Researcher: The target is holo-ACP synthase from Paenibacillus. Its sequence is: MIGVGTDIVNFSHLRAITLVQEDPFIQKTYTPNEIAQAISRPEPFYYYVTRFAGKEAVFKSLAISGEGVSLKEIEILNDAEGRPNVILHGEIAKRVLQSSCAQVKISLSYDTDYAVAFAIAADGRSI

The starting design is an 84-residue minibinder: MKIIMKPKDKKNDDPKAIEEITITVDEKAGKLTASVKLKGGKTITHSISLKEFENPKKLVELLKKNGEKLSSSPNFKVTLVPPQ

Folding the sequences together gives this model.
């Protein structure tokens, strides 16, 4: 299996949400580790919006059922070199393991008023 | 090699709606590139260096073998354009 996903998020959708760590949307959508990375940045908004687009792109690349899953189960963290890495949790991780999908790679970017993400998922092996 | 993804629903006129996604594998340049064209005419390009993949030759093999059968969103028609 090999899957591809992409997503575009208009900034106006997230700008209408209070982007503090206590906000119910933030707590429901992002992991504590993601929140910690976001608030360490001068402008957490861009971290949140690119991860939101990234989580959607990753989900689309996996070709699994969305019933009973949450975007919080798709964790996207920067490594020491600033590259985003995908970590799957919960029900999504269980369904991916059952399908033998091994790795997901992503690219995140934004422009003036939207974020764009691209994800590629492959089974069985490192890609 | 290219993989072209076109939305099945062509009636969405939002200028920020996706018109086409082109995924290009350039083995000589060592890049996988996704070009996202919006209905408003803007194009956004993503590149991932093939060096970021543990086995880039295997990735290229999988794309060639399964390019039109990608487990992507059901909202796209996917076409593989082989290298010449």
């Amino acid at each position: 299996m090999i899957g591809v996903g992409t997503d575009i998020v208009n900034f106006s959708h997230l700008r209408a949400i209070t982007l503090v760590q206590e906000d119910p949307f933030i707590q429901k959508t992002y992991t504590p580790n993601e929140i910690a990375q976001a608030i360490s940045r001068p402008e957490p908004f861009y971290y949140y919006v690119t991860r939101f687009a990234g989580k959607e792109a990753v989900f689309k690349s996996l070709a699994i059922s969305g019933e009973g899953v949450s975007l919080k189960e798709i964790e996207i963290l920067n490594d020491a070199e600033g590259r985003p890495n995908v970590i799957l949790h919960g029900e999504i991780a269980k369904r991916v393991l059952q399908s033998s999908c091994a790795q997901v790679k992503i690219s995140l970017s934004y422009d003036t008023d939207y974020a764009v993400a691209f994800a590629i998922a492959a089974d069985g092996r490192s890609i | 090699m290219k993989i072209i993804m076109k939305p099945k629903d062509k009636k969405n006129d939002d200028p920020k709606a996706i018109e086409e996604i082109t995924i290009t594998v350039d083995e000589k340049a060592g890049k996988l590139t996704a070009s996202v064209k919006l209905k408003g005419g803007k194009t956004i390009t993503h590149s991932i260096s093939l060096k970021e993949f543990e086995n880039p030759k295997k990735l290229v093999e999988l794309l060639k073998k399964n390019g039109e059968k990608l487990s992507s969103s059901p909202n796209f028609k996917v076409t593989l354009v082989p290298p010449q």

Where does it sit?

Modeller: On a site made mostly of the target's strands. Every structure and binding effect here is inferred by computation, with none observed experimentally. The target offers hydrophobic side chains at I2, V4, I8, Y114, V116, F118 and I120, interspersed with polar T6, S107 and S109, and has acidic D111 and D113 in a loop. The binder meets these with three strands, a helix and loops.

Researcher: With that as the baseline, what do the binder mutations L32Y and S72E do?

Modeller: They are expected to hurt badly. Strand residue L32 lies against target F118, while helix residue S72 hydrogen-bonds to the backbone of target V4. The new design cannot be placed reliably. Tyrosine's bulk or glutamate's charge might be responsible, and neither is kept.

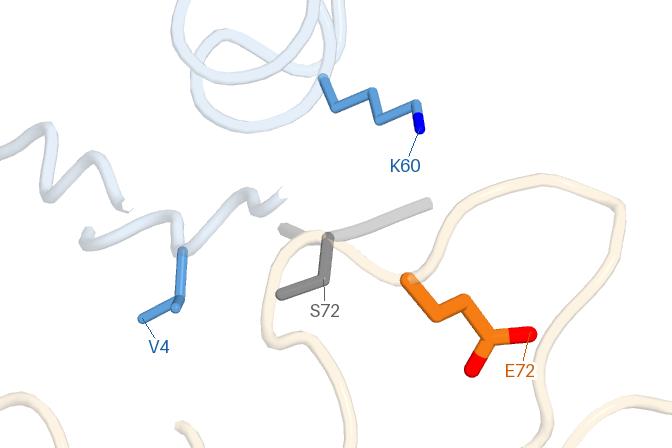
S72E near target V4 and K60, with the old side chain gray, the new one orange and target residues blue. In every panel, a dashed line is a polar contact in that particular model; the text goes by what most predictions agree on, which may be fewer bonds.

Researcher: What about H46N, in the binder's fourth strand?

Modeller: The predicted effect is positive. Histidine hydrogen-bonds to target S107 and S109. Asparagine keeps both bonds and adds one to the S107 backbone, though contact with target L108 goes. Binder S47 also bonds to S107, and binder L32 reaches target I120. The smaller side chain may let the strands settle closer. This becomes the baseline.

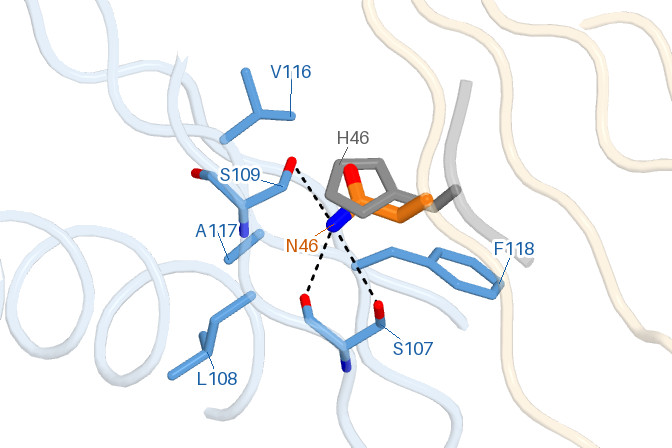
H46N beside target S107, S109, V116 and F118.

Researcher: And N55Q with L62V?

Modeller: That pair is expected to hurt, so it is dropped. Both original residues only graze the target. In the loop, Q55 makes a backbone hydrogen bond with target I127, and in the helix, V62 meets target I2. However, binder V36 leaves target I8 and binder S71 loses its bond to the I2 backbone, losses that may outweigh the gains.

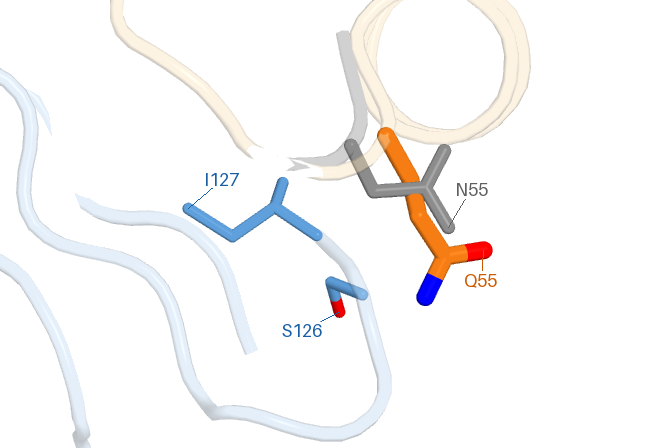
N55Q near target S126 and I127.

Researcher: How does a design with K42P and L62I fare?

Modeller: Its predicted effect is negative, and the baseline stays. Strand residue K42 forms a salt bridge with target D111 and rests on target Y114. Proline gives up both, and generally suits strands poorly. I62 gains contact with target I2, but binder S71 again loses its bond there, so either mutation could contribute.

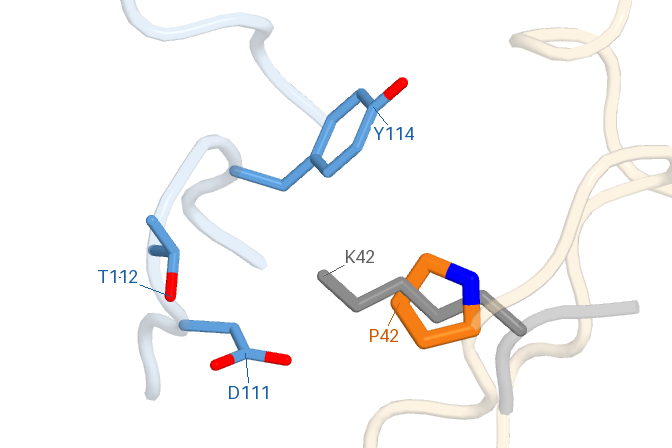
K42P beside target D111, T112 and Y114.

Researcher: What does L59Y do in the helix?

Modeller: It is expected to hurt. Leucine touches target I120, while tyrosine also reaches target I2 and I127. Meanwhile, hydrogen bonds from binder N46 to target S107 and from binder S71 to target I2 disappear. The larger ring may nudge the binder out of alignment, and leucine stays.

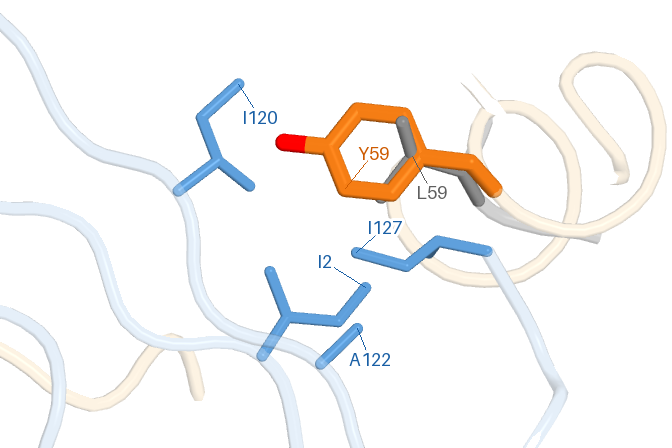
L59Y among target I2, I120, A122 and I127.

Researcher: How about I44N together with N55F?

Modeller: The predicted effect is strongly negative, with no dependable placement on the target, and both are discarded. Strand residue I44 covers target Y114 and V116, a surface that a polar amide would probably suit poorly. Phenylalanine at the peripheral loop position 55 could also play a part.

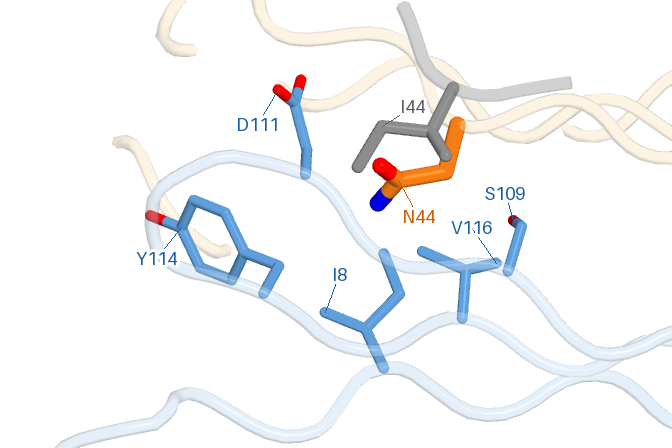
I44N laid onto the earlier design's pose, near target I8, Y114 and V116.

Researcher: What happens with I23W and A34L?

Modeller: They are expected to hurt severely and are not kept. From neighbouring binder strands, I23 and A34 both touch target F118, and I23 also meets target V4. Enlarging both may overfill that space, although the resulting complex is too uncertain to show how.

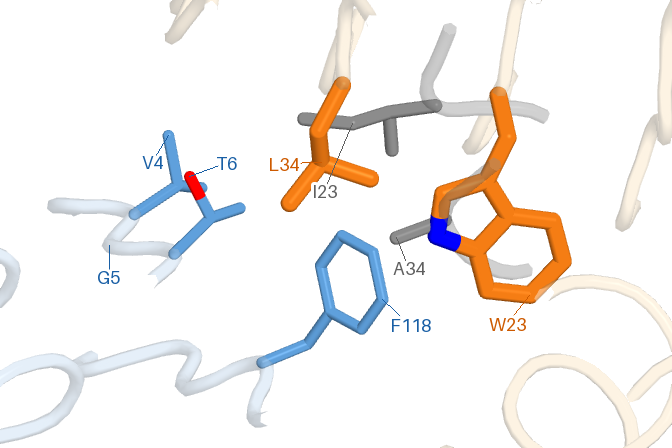
I23W and A34L near target V4, T6 and F118.

Researcher: And F53W on its own?

Modeller: Here the predicted effect is negative. This loop phenylalanine lies against target K105 and I120. Tryptophan retains those and adds target Q103, A122 and I127. The contacts don't explain the setback, but they show that touching more residues need not improve a design. F53 remains.

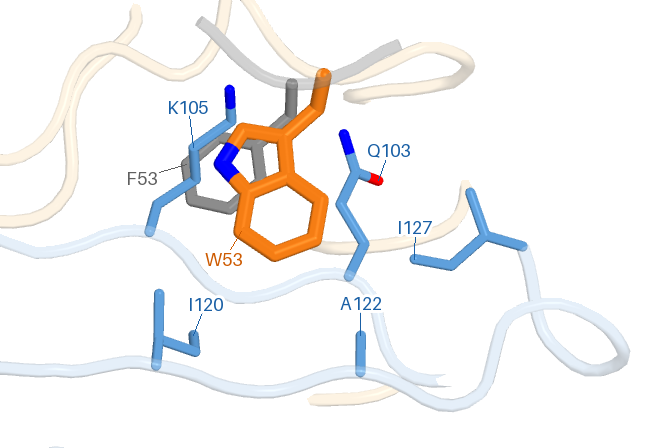
F53W among target Q103, K105, I120, A122 and I127.

Researcher: What comes of A34N with I44L?

Modeller: This design is expected to help, and becomes the baseline. N34 keeps alanine's contact with target F118 and adds a hydrogen bond to target T6, plausibly giving that hydroxyl a partner within the interface. L44 covers target Y114 and V116 as isoleucine does. Binder N46 loses bonds to target S107 and S109 and contact with F118, yet the pair comes out ahead.

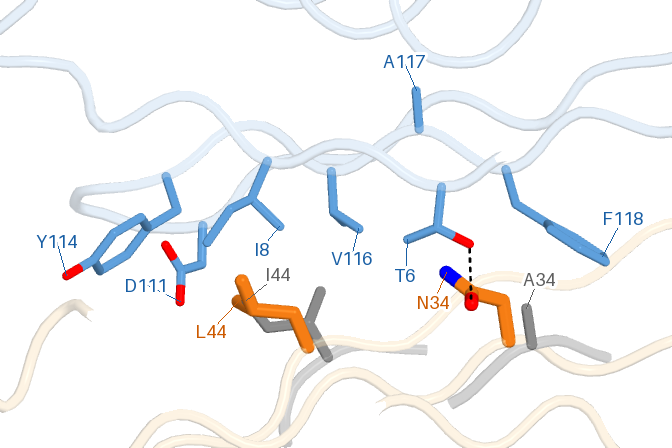
I44L and A34N beside target T6, Y114, V116 and F118.

Researcher: What about N34Q and N46Y?

Modeller: Their predicted effect is very negative, so both asparagines stay. N34 bonds to target T6, and N46 to the backbone of target S107 and V116. No trustworthy arrangement emerges for the new design. A longer amide and a bulky ring may not fit where short polar groups reach their partners.

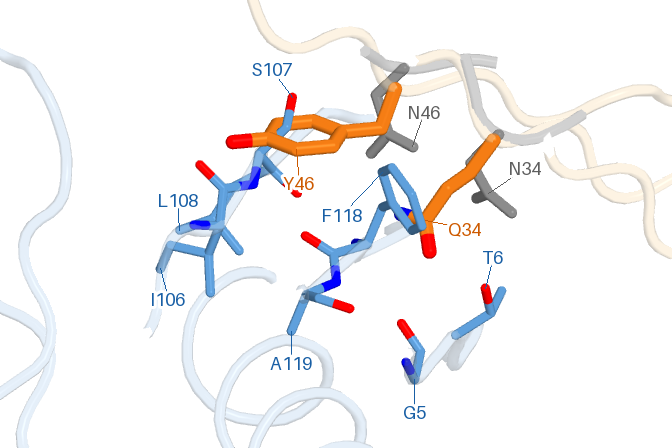
N46Y and N34Q laid onto the earlier design's pose, near target T6, S107 and F118.

Researcher: How does E54K compare with the baseline?

Modeller: The predicted effect is about neutral. The loop glutamate only brushes target G124 and I127, whereas lysine forms a backbone-to-backbone hydrogen bond with I127. That bond needs no particular side chain, and charge seems to matter little here. The baseline is unchanged.

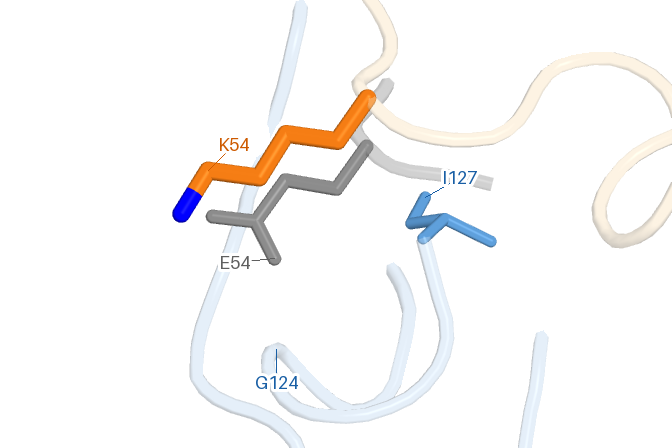
E54K near target G124 and I127.

Researcher: And E52Q, in the same loop?

Modeller: It is expected to make little difference and is not adopted. Glutamate scarcely reaches target K105, while glutamine rests against it. Binder L44 gains contact with target D111 and binder N46 loses packing against target V116, so small changes may cancel.

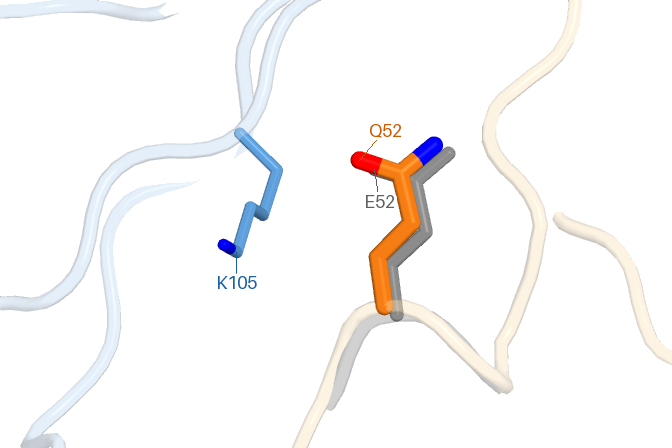
E52Q beside target K105.

Researcher: What if E52Y is paired with E54Q?

Modeller: Essentially no change is predicted. Replacing two loosely engaged glutamates, Y52 touches and hydrogen-bonds to target R83, and Q54 makes a backbone bond with target I127. Extra contacts at these positions apparently add little, and the glutamates stay.

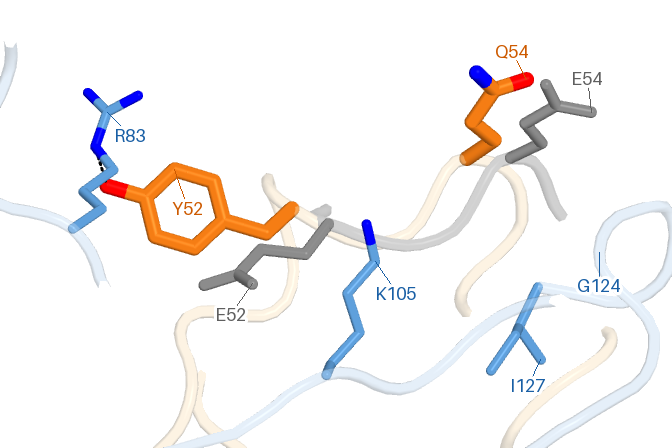
E52Y and E54Q near target R83, K105, G124 and I127.

Researcher: What do K16G and N66L do?

Modeller: Their predicted effect is positive, and both join the baseline. In the helix, N66 touches target I2, while leucine covers both I2 and V4, a patch binder L70 now leaves. In the loop, glycine trades lysine's packing against target Y114 for a backbone hydrogen bond to it. Binder N46 also gains contact with target A117 and F118. A better hydrophobic match, a more flexible loop, or both could account for this.

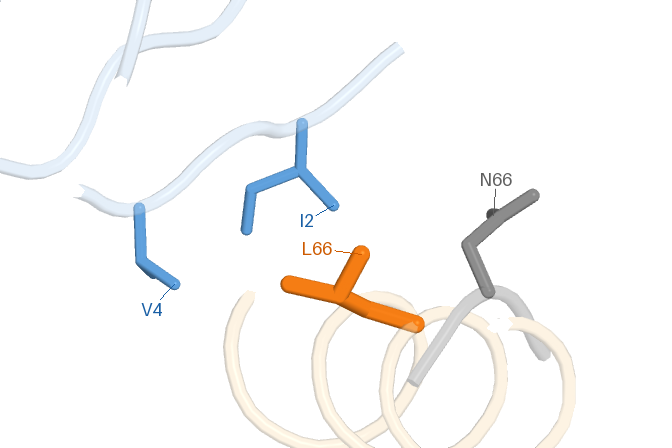
N66L beside target I2 and V4.

Researcher: What about L38K, in the third strand?

Modeller: It is expected to hurt greatly. Leucine sits against target Y114, and with lysine the binder has no reliable position. Since this is the only mutation, the likely cost is putting a charge where hydrophobic packing is needed. L38 is retained.

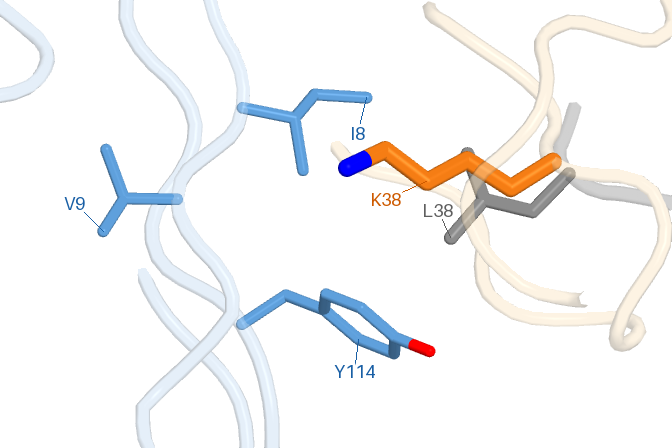
L38K laid onto the earlier design's pose, near target I8, V9 and Y114.

Researcher: And N34A, which restores the starting residue?

Modeller: The predicted effect is negative. Alanine still touches target F118 but cannot hydrogen-bond to target T6 through its side chain. A new bond from binder N46 to the F118 backbone apparently fails to compensate. This isolates the value of N34, which stays.

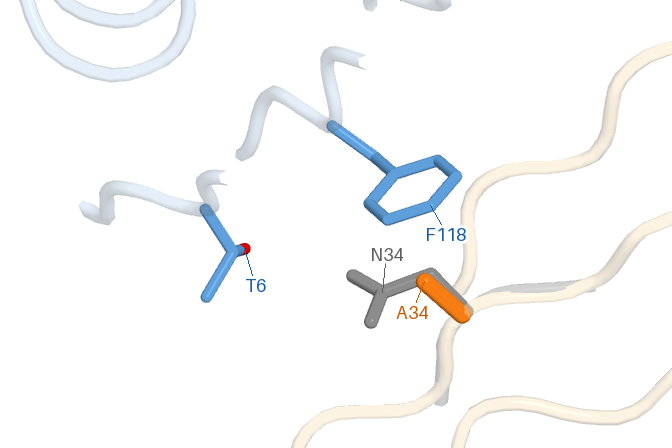
N34A beside target T6 and F118.

Researcher: How does S47P with L59Q turn out?

Modeller: That design is expected to hurt substantially and is set aside. L59 touches target I127, whereas glutamine finds no lasting partner. P47 keeps serine's backbone bond to target S107, but binder L44 loses target I8 and Y114. Proline may distort the strand, or glutamine may loosen the helix's hydrophobic contact; the two cannot be separated here.

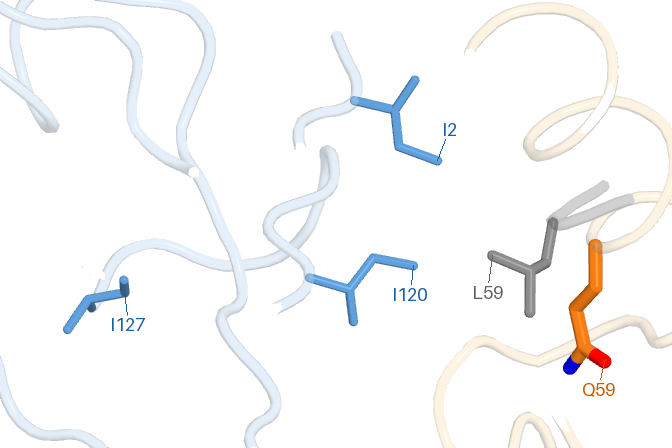
L59Q near target I2, I120 and I127.

Researcher: What about G16F and L66A?

Modeller: They are expected to hurt, so neither is carried forward. F16 lies against target Y114 but lacks glycine's backbone bond to it. A66 hardly reaches target I2, where leucine covers both I2 and V4. Binder T45 and N46 gain bonds to target S109, seemingly too little to offset those losses.

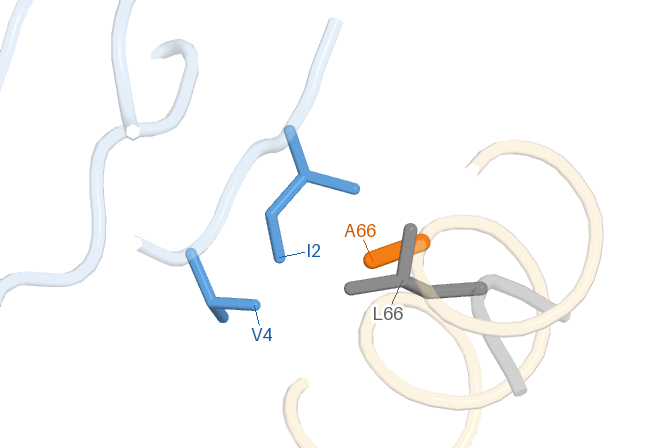
L66A beside target I2 and V4.

Researcher: Which design is best overall?

Modeller: The one carrying K16G, A34N, I44L, H46N and N66L. Their combined predicted effect is strongly positive relative to the start, and the interface is modelled with confidence. Its sequence is: MKIIMKPKDKKNDDPGAIEEITITVDEKAGKLTNSVKLKGGKTLTNSISLKEFENPKKLVELLKKLGEKLSSSPNFKVTLVPPQ

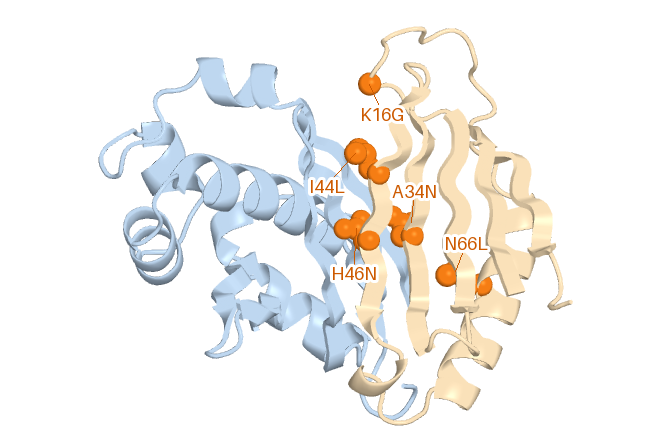
The whole final complex, with the target pale blue, the binder pale orange and side chains that differ from the start as orange spheres.

Researcher: So what does this target want from a binder?

Modeller: The predictions favor moderately sized hydrophobic side chains around short polar ones. Binder I23 and L32 cover target F118, L38 and L44 cover target Y114, and L66 covers target I2 and V4. Binder F53 lies against target K105 and I120, and L59 against target I127.

For polar contacts, they favor asparagine at binder position 34, facing target T6, and at 46, facing the backbone of target S107 and V116. Binder K42 pairs with target D111 and D113, and G16 offers its backbone to target Y114, though its benefit is only seen together with L66.

They argue against lysine at binder position 38, tryptophan at 53 and tyrosine at 59. Less certainly, because those mutations come in pairs, they disfavor added bulk around target F118, proline in the binder's fourth strand, and polar replacements at 44 or 59. Binder positions 52 and 54 tolerate change, with little predicted gain.